The target is a DUF1493 family protein from Pseudomonas, with the sequence: MILASSLPDTELMKQLIELLDDEIGLPEHKSVGLHTAINLDLGCDGKDASELMEALEERFILDLVDFDPYRYFEPEGFDVFAKRRTKVRSRKVALTIGMLYQAIRQKHWNTAELERLVEKRV

The starting binder is a nanobody (VHH), with the sequence: QVQLQESGGGLVQPGGSLRLSCAASGDIIGSYINGWYRQAPGHQRELVAVKTVGNVEFYTESVKGRFTISRDNARKMVYLQMNSLKPEDTAVYYCNAAERLRGRYDSNREEYWGQGTQVTVSS

Predicted structure:
């Protein structure tokens, strides 16, 4: 993982994984890692995704100005007019735990930077 | 207040196995998130594994597939099963625990730590 420091706040990852479990219900018997995609691998979408992003913003004071939810999630239960005015993507980009962790560490979302982490993790 | 004590460290050959144990004591109420960390001489402490209250597991890439974190809540025990050990795994291993955070994250919050147990992987 490419992080700003080699050993960041040790509690941060624990609290992130716990929040993810609380908000979207992680599989009890499945392990997760930095490359696990909460949308594509774990099925987070719709209202659950909206509530998760809100919880992340509140818990970690995360700046989400650059975050586009329609890049990662289906717009279920969201603004119908936004769906009509925004082209719905046919294929969603992976939103990984590693991306969330890095965004929280730097306190803001940067789409291009964070998505490069996924491309480097094969 | 939680007090933690690690045991089970020792000297082992490359490819060998060890099982670390962490006994928790004190007043444990509600949530209990567990982690294992390690520190080699001259290096910073690094995350090895996490087990959430909901029993979800996270592993750092260098140990994934080789190490397994587990927990026995009734006995207040946390374990780290370490298989296929490599010389690079040589370190002091620390158990840690935290209560579930309900409010805003504060990076200055203390975690509960054990005193450490030495693992040495050498031929």
């Amino acid at each position: 993982m490419i992080l700003a420091s080699s050993l960041p706040d040790t509690e941060l990852m624990k609290q992130l994984i716990e929040l993810l479990d609380d908000e979207i219900g992680l599989p009890e018997h499945k392990s997760v890692g930095l490359h696990t995609a909460i949308n594509l691998d774990l099925g987070c979408d719709g209202k659950d995704a909206s509530e998760l992003m809100e919880a992340l913003e509140e818990r970690f004071i995360l700046d989400l100005v650059d975050f586009d939810p329609y890049r990662y999630f289906e717009p279920e239960g969201f603004d119908v007019f936004a769906k009509r005015r925004t082209k719905v993507r046919s294929r969603k980009v992976a939103l990984t735990i590693g991306m969330l962790y890095q965004a929280i560490r730097q306190k803001h979302w940067n789409t291009a930077e964070l998505e490069r982490l996924v491309e480097k993790r094969v | 207040q939680v007090q933690l004590q690690e045991s089970g460290g020792g000297l082992v050959q490359p490819g060998g196995s060890l099982r670390l144990s962490c006994a928790a004591s004190g007043d444990i109420i509600g949530s209990y998130i567990n982690g294992w960390y390690r520190q080699a001489p001259g290096h910073q402490r690094e995350l090895v594994a996490v087990k959430t209250v909901g029993n979800v597991e996270f592993y750092t890439e260098s140990v994934k597939g080789r190490f397994t974190i587990s927990r026995d809540n009734a006995r207040k025990m946390v374990y780290l099963q370490m298989n296929s050990l490599k010389p690079e795994d040589t370190a002091v291993y620390y158990c840690n625990a935290a209560e579930r955070l309900r409010g805003r994250y504060d990076s200055n919050r203390e975690e509960y730590w054990g005193q450490g147990t030495q693992v040495t992987v050498s031929s």

Residues are numbered sequentially along each chain, without an antibody numbering scheme. The site centres on a target helix bearing the hydrophobic Met13 and Ile17 and the charged Glu11, Lys14, Glu18 and Asp22. In the starting design, the nanobody's CDR2 spans this helix and the loop around Val32, while CDR3 reaches across to a second helix near Arg59.

All structures here are computed rather than measured, as is every verdict on whether an edit strengthens, weakens or maintains binding. Each candidate is made from the parent sequence, the best design up to that point, and compared with it.

## Candidate 1: Val50Ser + Gly103Ser + Tyr105Phe

Binder Val50 rests against target Lys14, and the Gly103 backbone hydrogen-bonds to target Arg59. Tyr105 touches the target's Leu12, Gln15 and Phe60 and bonds to the backbones of Leu12 and Arg59. The candidate comes out far behind in the prediction, with no reliable placement on the target. Removing the tyrosine hydroxyl or the valine's hydrophobic surface may contribute, but the edits cannot be separated.

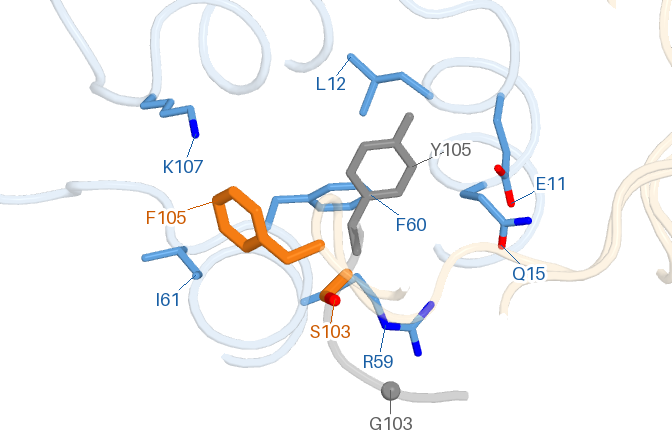
Tyr105Phe and Gly103Ser are laid onto the parent pose, with old side chains in gray, new ones in orange and target residues, including Leu12, Gln15 and Arg59, in blue. The close-ups each come from a single predicted structure, whose polar contacts are dashed; the text counts only contacts that most of the models share.

## Candidate 2: Glu111Gln

In CDR3, Glu111 forms a salt bridge with target Lys14 but also lies against the like-charged target Glu11. The edit is predicted to improve binding and enters the parent sequence. Gln111 hydrogen-bonds to both target residues, so the neutral amide probably relieves repulsion while preserving a polar link to the lysine.

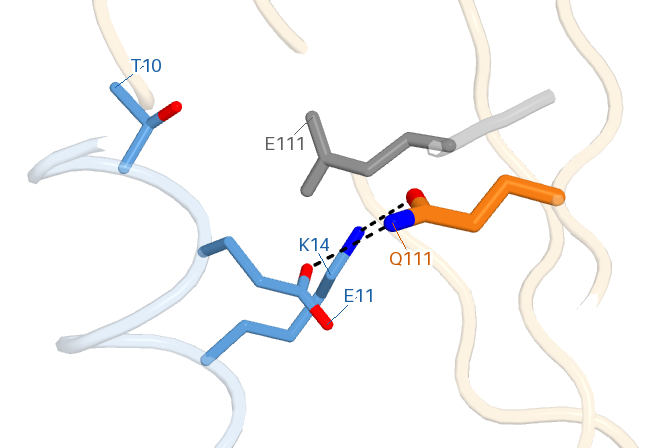
Glu111Gln is shown with target Thr10, Glu11 and Lys14.

## Candidate 3: Val53Thr + Phe58Thr + Ala98Leu

Binder Val53 now has no steady partner, and Ala98 only grazes target Lys14. Phe58, in CDR2, covers a hydrophobic target patch formed by Met13, Ile17, Val32, Gly33 and Leu34. This combination is far inferior by the score and yields no dependable pose. A small, polar threonine would plausibly leave the patch uncovered, although the other edits may share responsibility.

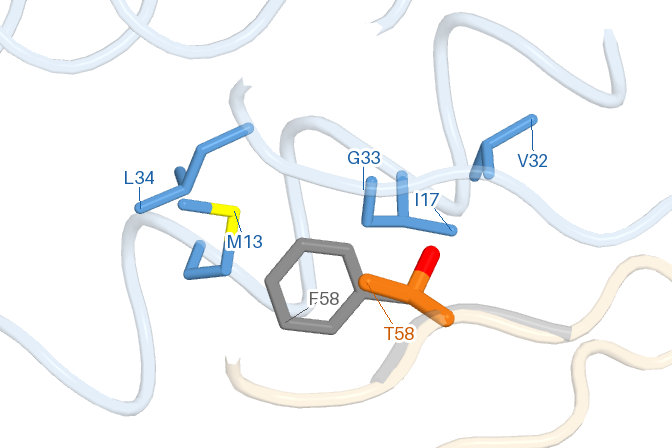
Phe58Thr is laid onto the parent pose beside target Met13, Ile17 and Val32.

## Candidate 4: Phe58Leu + Leu101Pro + Tyr105Arg

Binder Phe58 occupies the hydrophobic patch, Leu101 touches target Gln15 and Glu18, and Tyr105 now leans on target Glu58. The Leu101 backbone also hydrogen-bonds to Glu18. Together the edits are predicted to impair binding severely, leaving the complex without a trustworthy model. Proline cannot donate a backbone hydrogen bond, which is one possible cause; the loss of two aromatic rings is another.

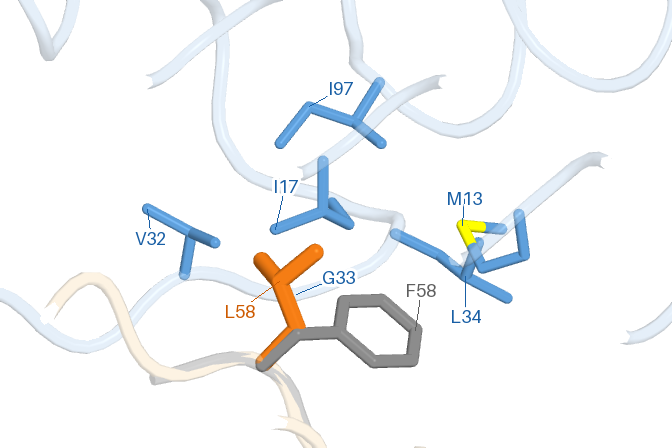
Phe58Leu is superimposed on the parent pose near target Met13, Ile17 and Leu34.

## Candidate 5: Val50Gln

Val50, in CDR2, lies against target Lys14. With glutamine there, the design falls far behind in the prediction and cannot be placed with confidence. The position probably favors a compact, nonpolar side chain beside the lysine's aliphatic stem, a reading also consistent with the serine in candidate 1.

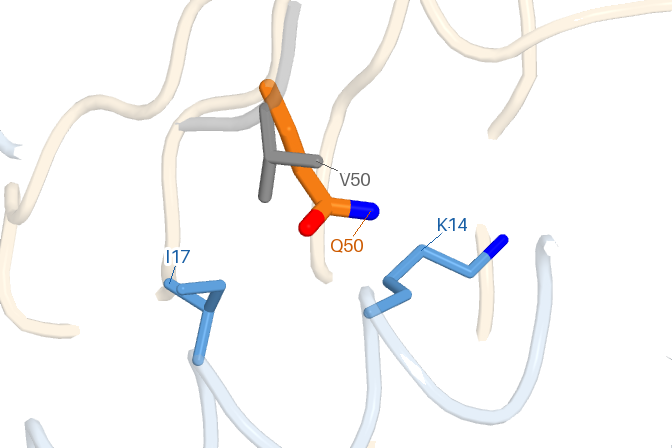
Val50Gln is laid onto the parent pose with target Lys14 and Ile17.

## Candidate 6: Glu57Ile

Binder Glu57 pairs its backbone with those of target Lys30 and Val32. The candidate is about level by the score, so the parent sequence stays as it is. Ile57 keeps the Val32 bond and touches target Ser31, while the Lys30 bond disappears, as does one between binder Thr52 and target Asp21. A position that works mainly through its backbone may be fairly indifferent to its side chain.

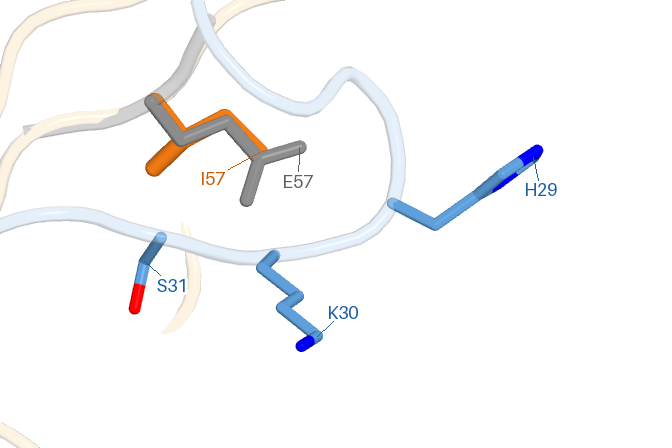
Glu57Ile is shown beside target His29, Lys30 and Ser31.

## Candidate 7: Phe58Ile

The ring of binder Phe58 bridges Met13 and Ile17 on the target helix and Val32 to Leu34 on the loop. This single edit is predicted to impair binding greatly, and no reliable pose emerges. Hydrophobicity alone appears insufficient, since the shorter, branched isoleucine presumably cannot cover the same surface as a flat ring.

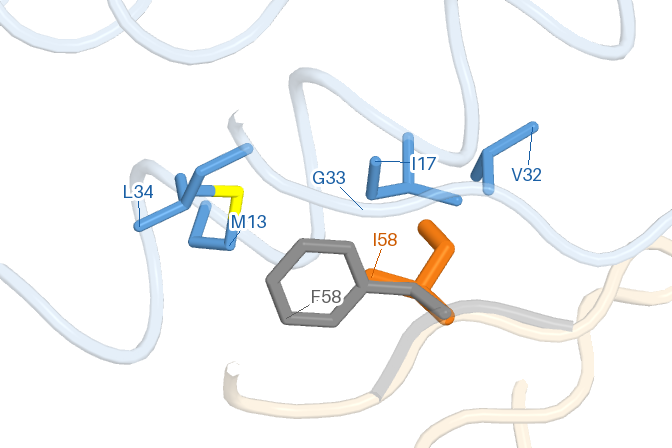
Phe58Ile is overlaid on the parent pose among target Met13, Ile17, Val32, Gly33 and Leu34.

## Candidate 8: Val56Leu + Glu57Ile + Arg100Lys

Binder Val56 touches target Asp21, Leu26 and Val32, Glu57 pairs with the target loop's backbone, and Arg100 forms a salt bridge with target Asp22. The candidate comes out ahead in the prediction, and all three edits are carried forward.

Leu56 keeps the valine's partners and also reaches target Ile17, Leu20 and Lys30. Ile57 retains the backbone pairing and touches target His29, which gains a hydrogen bond from binder Lys51. Lys100 preserves the salt bridge. Fuller packing by leucine between helix and loop is a likely explanation, given that Glu57Ile alone is neutral, but no candidate isolates it.

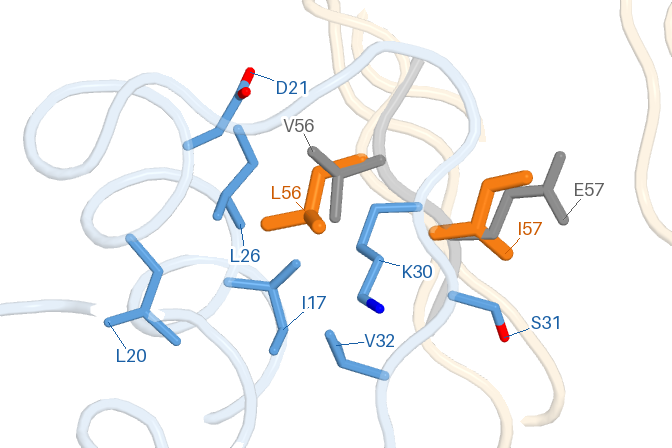
Val56Leu and Glu57Ile are shown with target residues including Ile17, Leu20, Leu26 and Val32.

## Candidate 9: Leu101Trp

In CDR3, Leu101 sits among target Gln15, Glu18 and Arg59, its backbone bonded to Glu18. Tryptophan proves far inferior by the score, with no credible placement of the binder. The bulky indole may not fit where the two target helices meet.

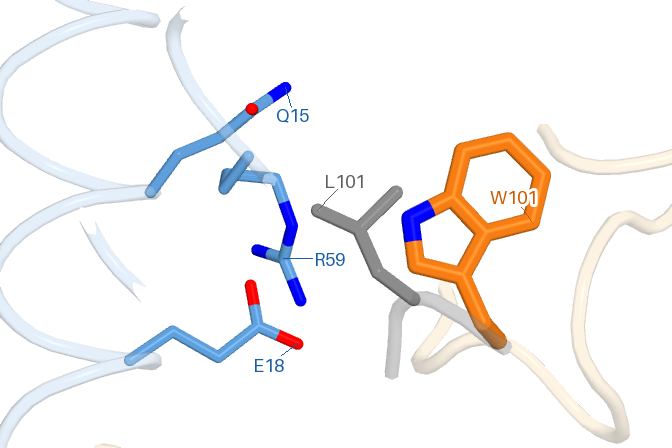
Leu101Trp is laid onto the parent pose beside target Gln15, Glu18 and Arg59.

## Candidate 10: Phe58Leu + Leu101Arg

Binder Phe58 covers the hydrophobic patch, and Leu101 contacts target Gln15, Glu18 and Arg59. The prediction puts this pair far behind and leaves its pose uncertain. Leucine may underfill the patch, and arginine would bring positive charge near Arg59; either or both could account for the result.

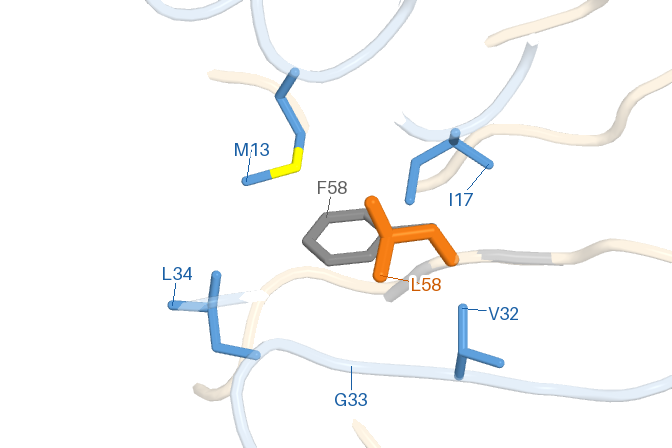
Phe58Leu is overlaid on the parent pose with target Met13, Ile17 and Val32.

## Candidate 11: Ile33Arg

Ile33, in CDR1, lies across target Lys14 and Glu18. Arginine is predicted to impair binding sharply, and the model settles on no convincing complex. Although it could in principle pair with Glu18, it probably sacrifices close nonpolar packing and is repelled by Lys14.

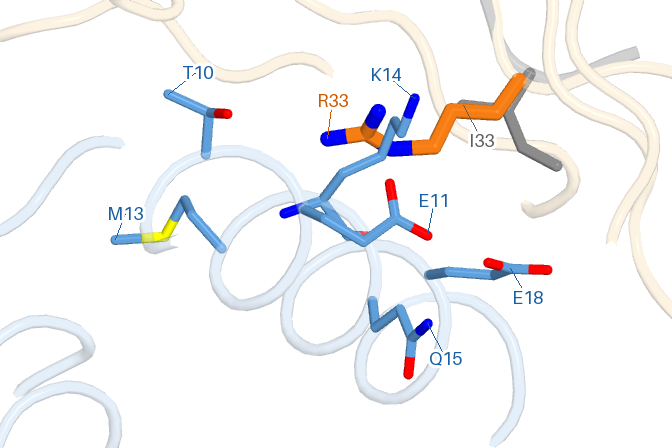
Ile33Arg is laid onto the parent pose near target Glu11, Lys14 and Glu18.

## Candidate 12: Phe58Trp + Tyr59Trp + Leu101Ile

Binder Phe58 sits on the hydrophobic patch, Tyr59 shares a backbone hydrogen bond with target Val32, and Leu101 touches target Gln15, Glu18 and Arg59. The candidate is inferior by the score, though less drastically than the other rejected Phe58 variants.

Trp58 no longer touches target Leu34, Trp59 keeps the backbone bond, and Ile101 stops packing against Glu18 while still bonding to it. Binder Lys51 and Asn55 also lose their bonds to target His29, and Leu56 parts from target Lys30. The changed shapes may loosen the fit of CDR2 against the loop, though no single edit can be blamed.

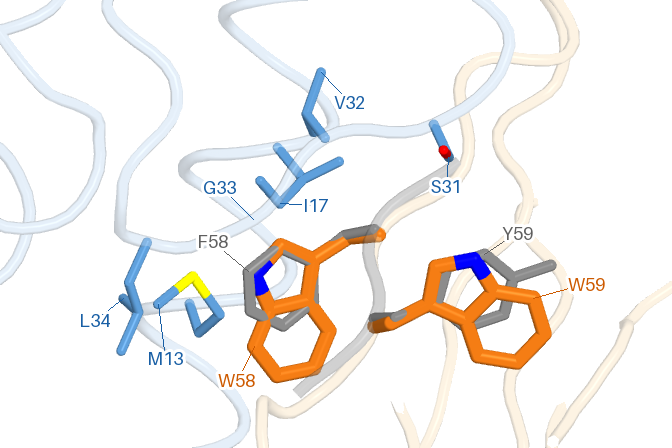
Phe58Trp and Tyr59Trp are shown with target Met13, Ile17 and Ser31 through Leu34.

## Candidate 13: Leu56Asp + Ile57Ser + Tyr59Ala

Binder Leu56 nestles among target Ile17, Leu20, Asp21, Leu26, Lys30 and Val32, while Ile57 and Tyr59 pair with the target loop's backbone. These edits come out far behind in the prediction, without a dependable pose. Aspartate would put a charge in largely hydrophobic surroundings next to Asp21, and the smaller neighbours may support the paired strand less well.

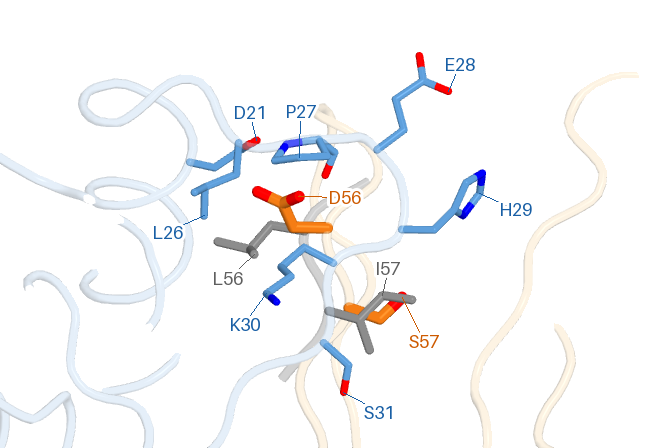
Leu56Asp and Ile57Ser are laid onto the parent pose beside target Asp21 and Leu26 through Ser31.

## Candidate 14: Ser107Thr

Ser107, in CDR3, hydrogen-bonds to the backbone of target Ile2. The edit is predicted to impair binding greatly. The pose shifts, and Thr107 has no consistent contact with the target. The added methyl group might disturb CDR3, but the contacts do not explain so large an effect.

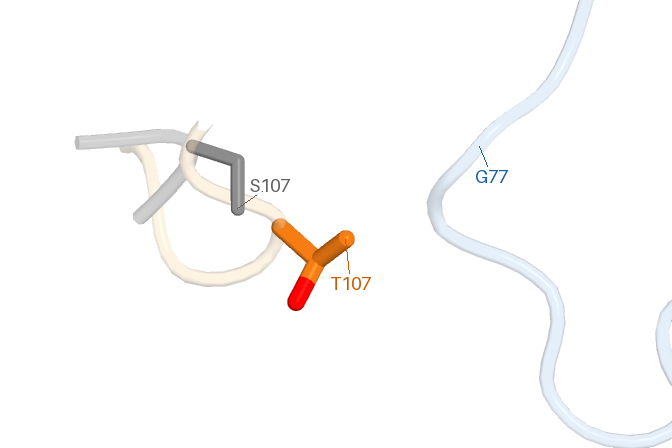
Ser107Thr is shown with target Gly77, the old binder being laid onto the new pose.

## Candidate 15: Phe58Ile

Binder Phe58 still covers the same target patch, now in a parent sequence carrying the edits of candidate 8. Isoleucine is again far inferior by the score and gives no reliable complex. The broader packing of nearby Leu56 apparently cannot compensate for the missing ring.

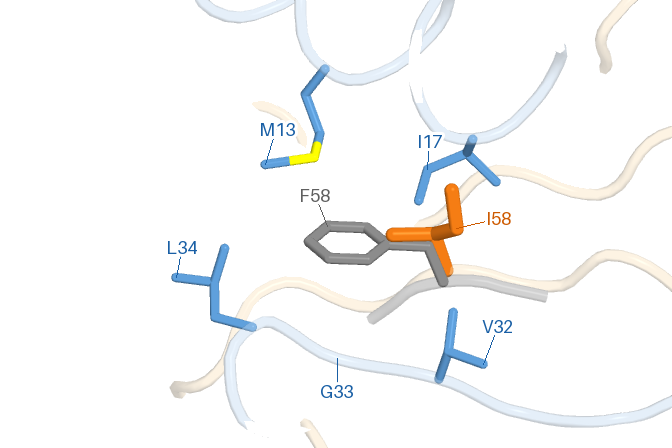
Phe58Ile is laid onto the current parent pose beside target Met13, Ile17 and Leu34.

## Candidate 16: Asn55Gly + Asn96Asp

Binder Asn55 touches target Glu28 and His29 and pairs with the His29 backbone, while Asn96 hydrogen-bonds to target Lys14. The candidate is superior by the score, and both edits are kept.

Gly55 retains the backbone bond without the side-chain contacts. Asp96 forms a salt bridge with Lys14, and binder Gln111 loses its hydrogen bonds to target Glu11 and Lys14. The new charge pair may outweigh those losses, and glycine may ease the CDR2 turn, but their separate contributions are unknown.

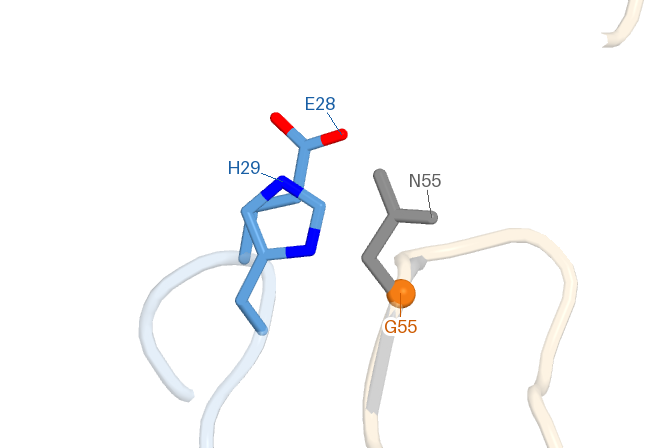
Asn55Gly is shown with target Glu28 and His29.

## The resulting design

Candidate 16 is the best design overall, with the sequence: QVQLQESGGGLVQPGGSLRLSCAASGDIIGSYINGWYRQAPGHQRELVAVKTVGGLIFYTESVKGRFTISRDNARKMVYLQMNSLKPEDTAVYYCDAAEKLRGRYDSNREQYWGQGTQVTVSS

It carries Asn55Gly + Val56Leu + Glu57Ile + Asn96Asp + Arg100Lys + Glu111Gln and comes out far ahead of the starting design in the prediction, with a confidently modelled interface.

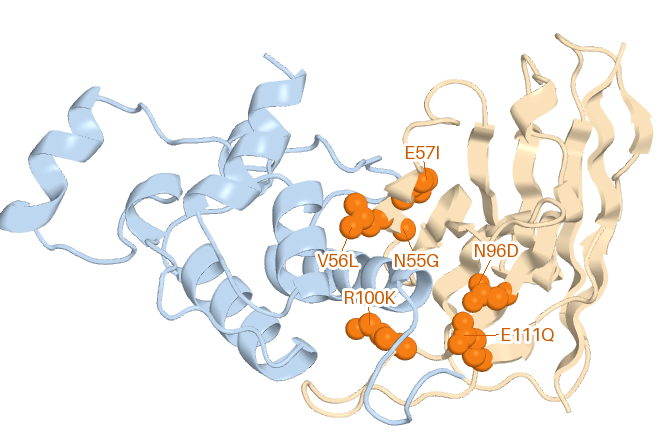
The whole final complex is shown with the target in pale blue, the binder in pale orange and side chains that differ from the start as orange spheres.

The predictions favor a binder whose CDR2 lays hydrophobic side chains between the target's helix and loop, with phenylalanine at 58 and leucine at 56. Backbone hydrogen bonds from positions 55, 57 and 59 secure the loop, and 57 accepts either glutamate or isoleucine. Moderately sized aliphatic residues suit the helix face, namely Ile33, Val50 and Leu101.

Around this core, the favored designs match the target's charges: aspartate at 96 for target Lys14, lysine or arginine at 100 for target Asp22, and neutral glutamine at 111 in place of an acid beside target Glu11. Single edits argue against replacing the ring at 58 with isoleucine, and against a longer polar residue at 50, arginine at 33, a bulky ring at 101 or threonine at 107. Combined edits suggest, less firmly, avoiding other replacements of Phe58 and an acidic residue at 56.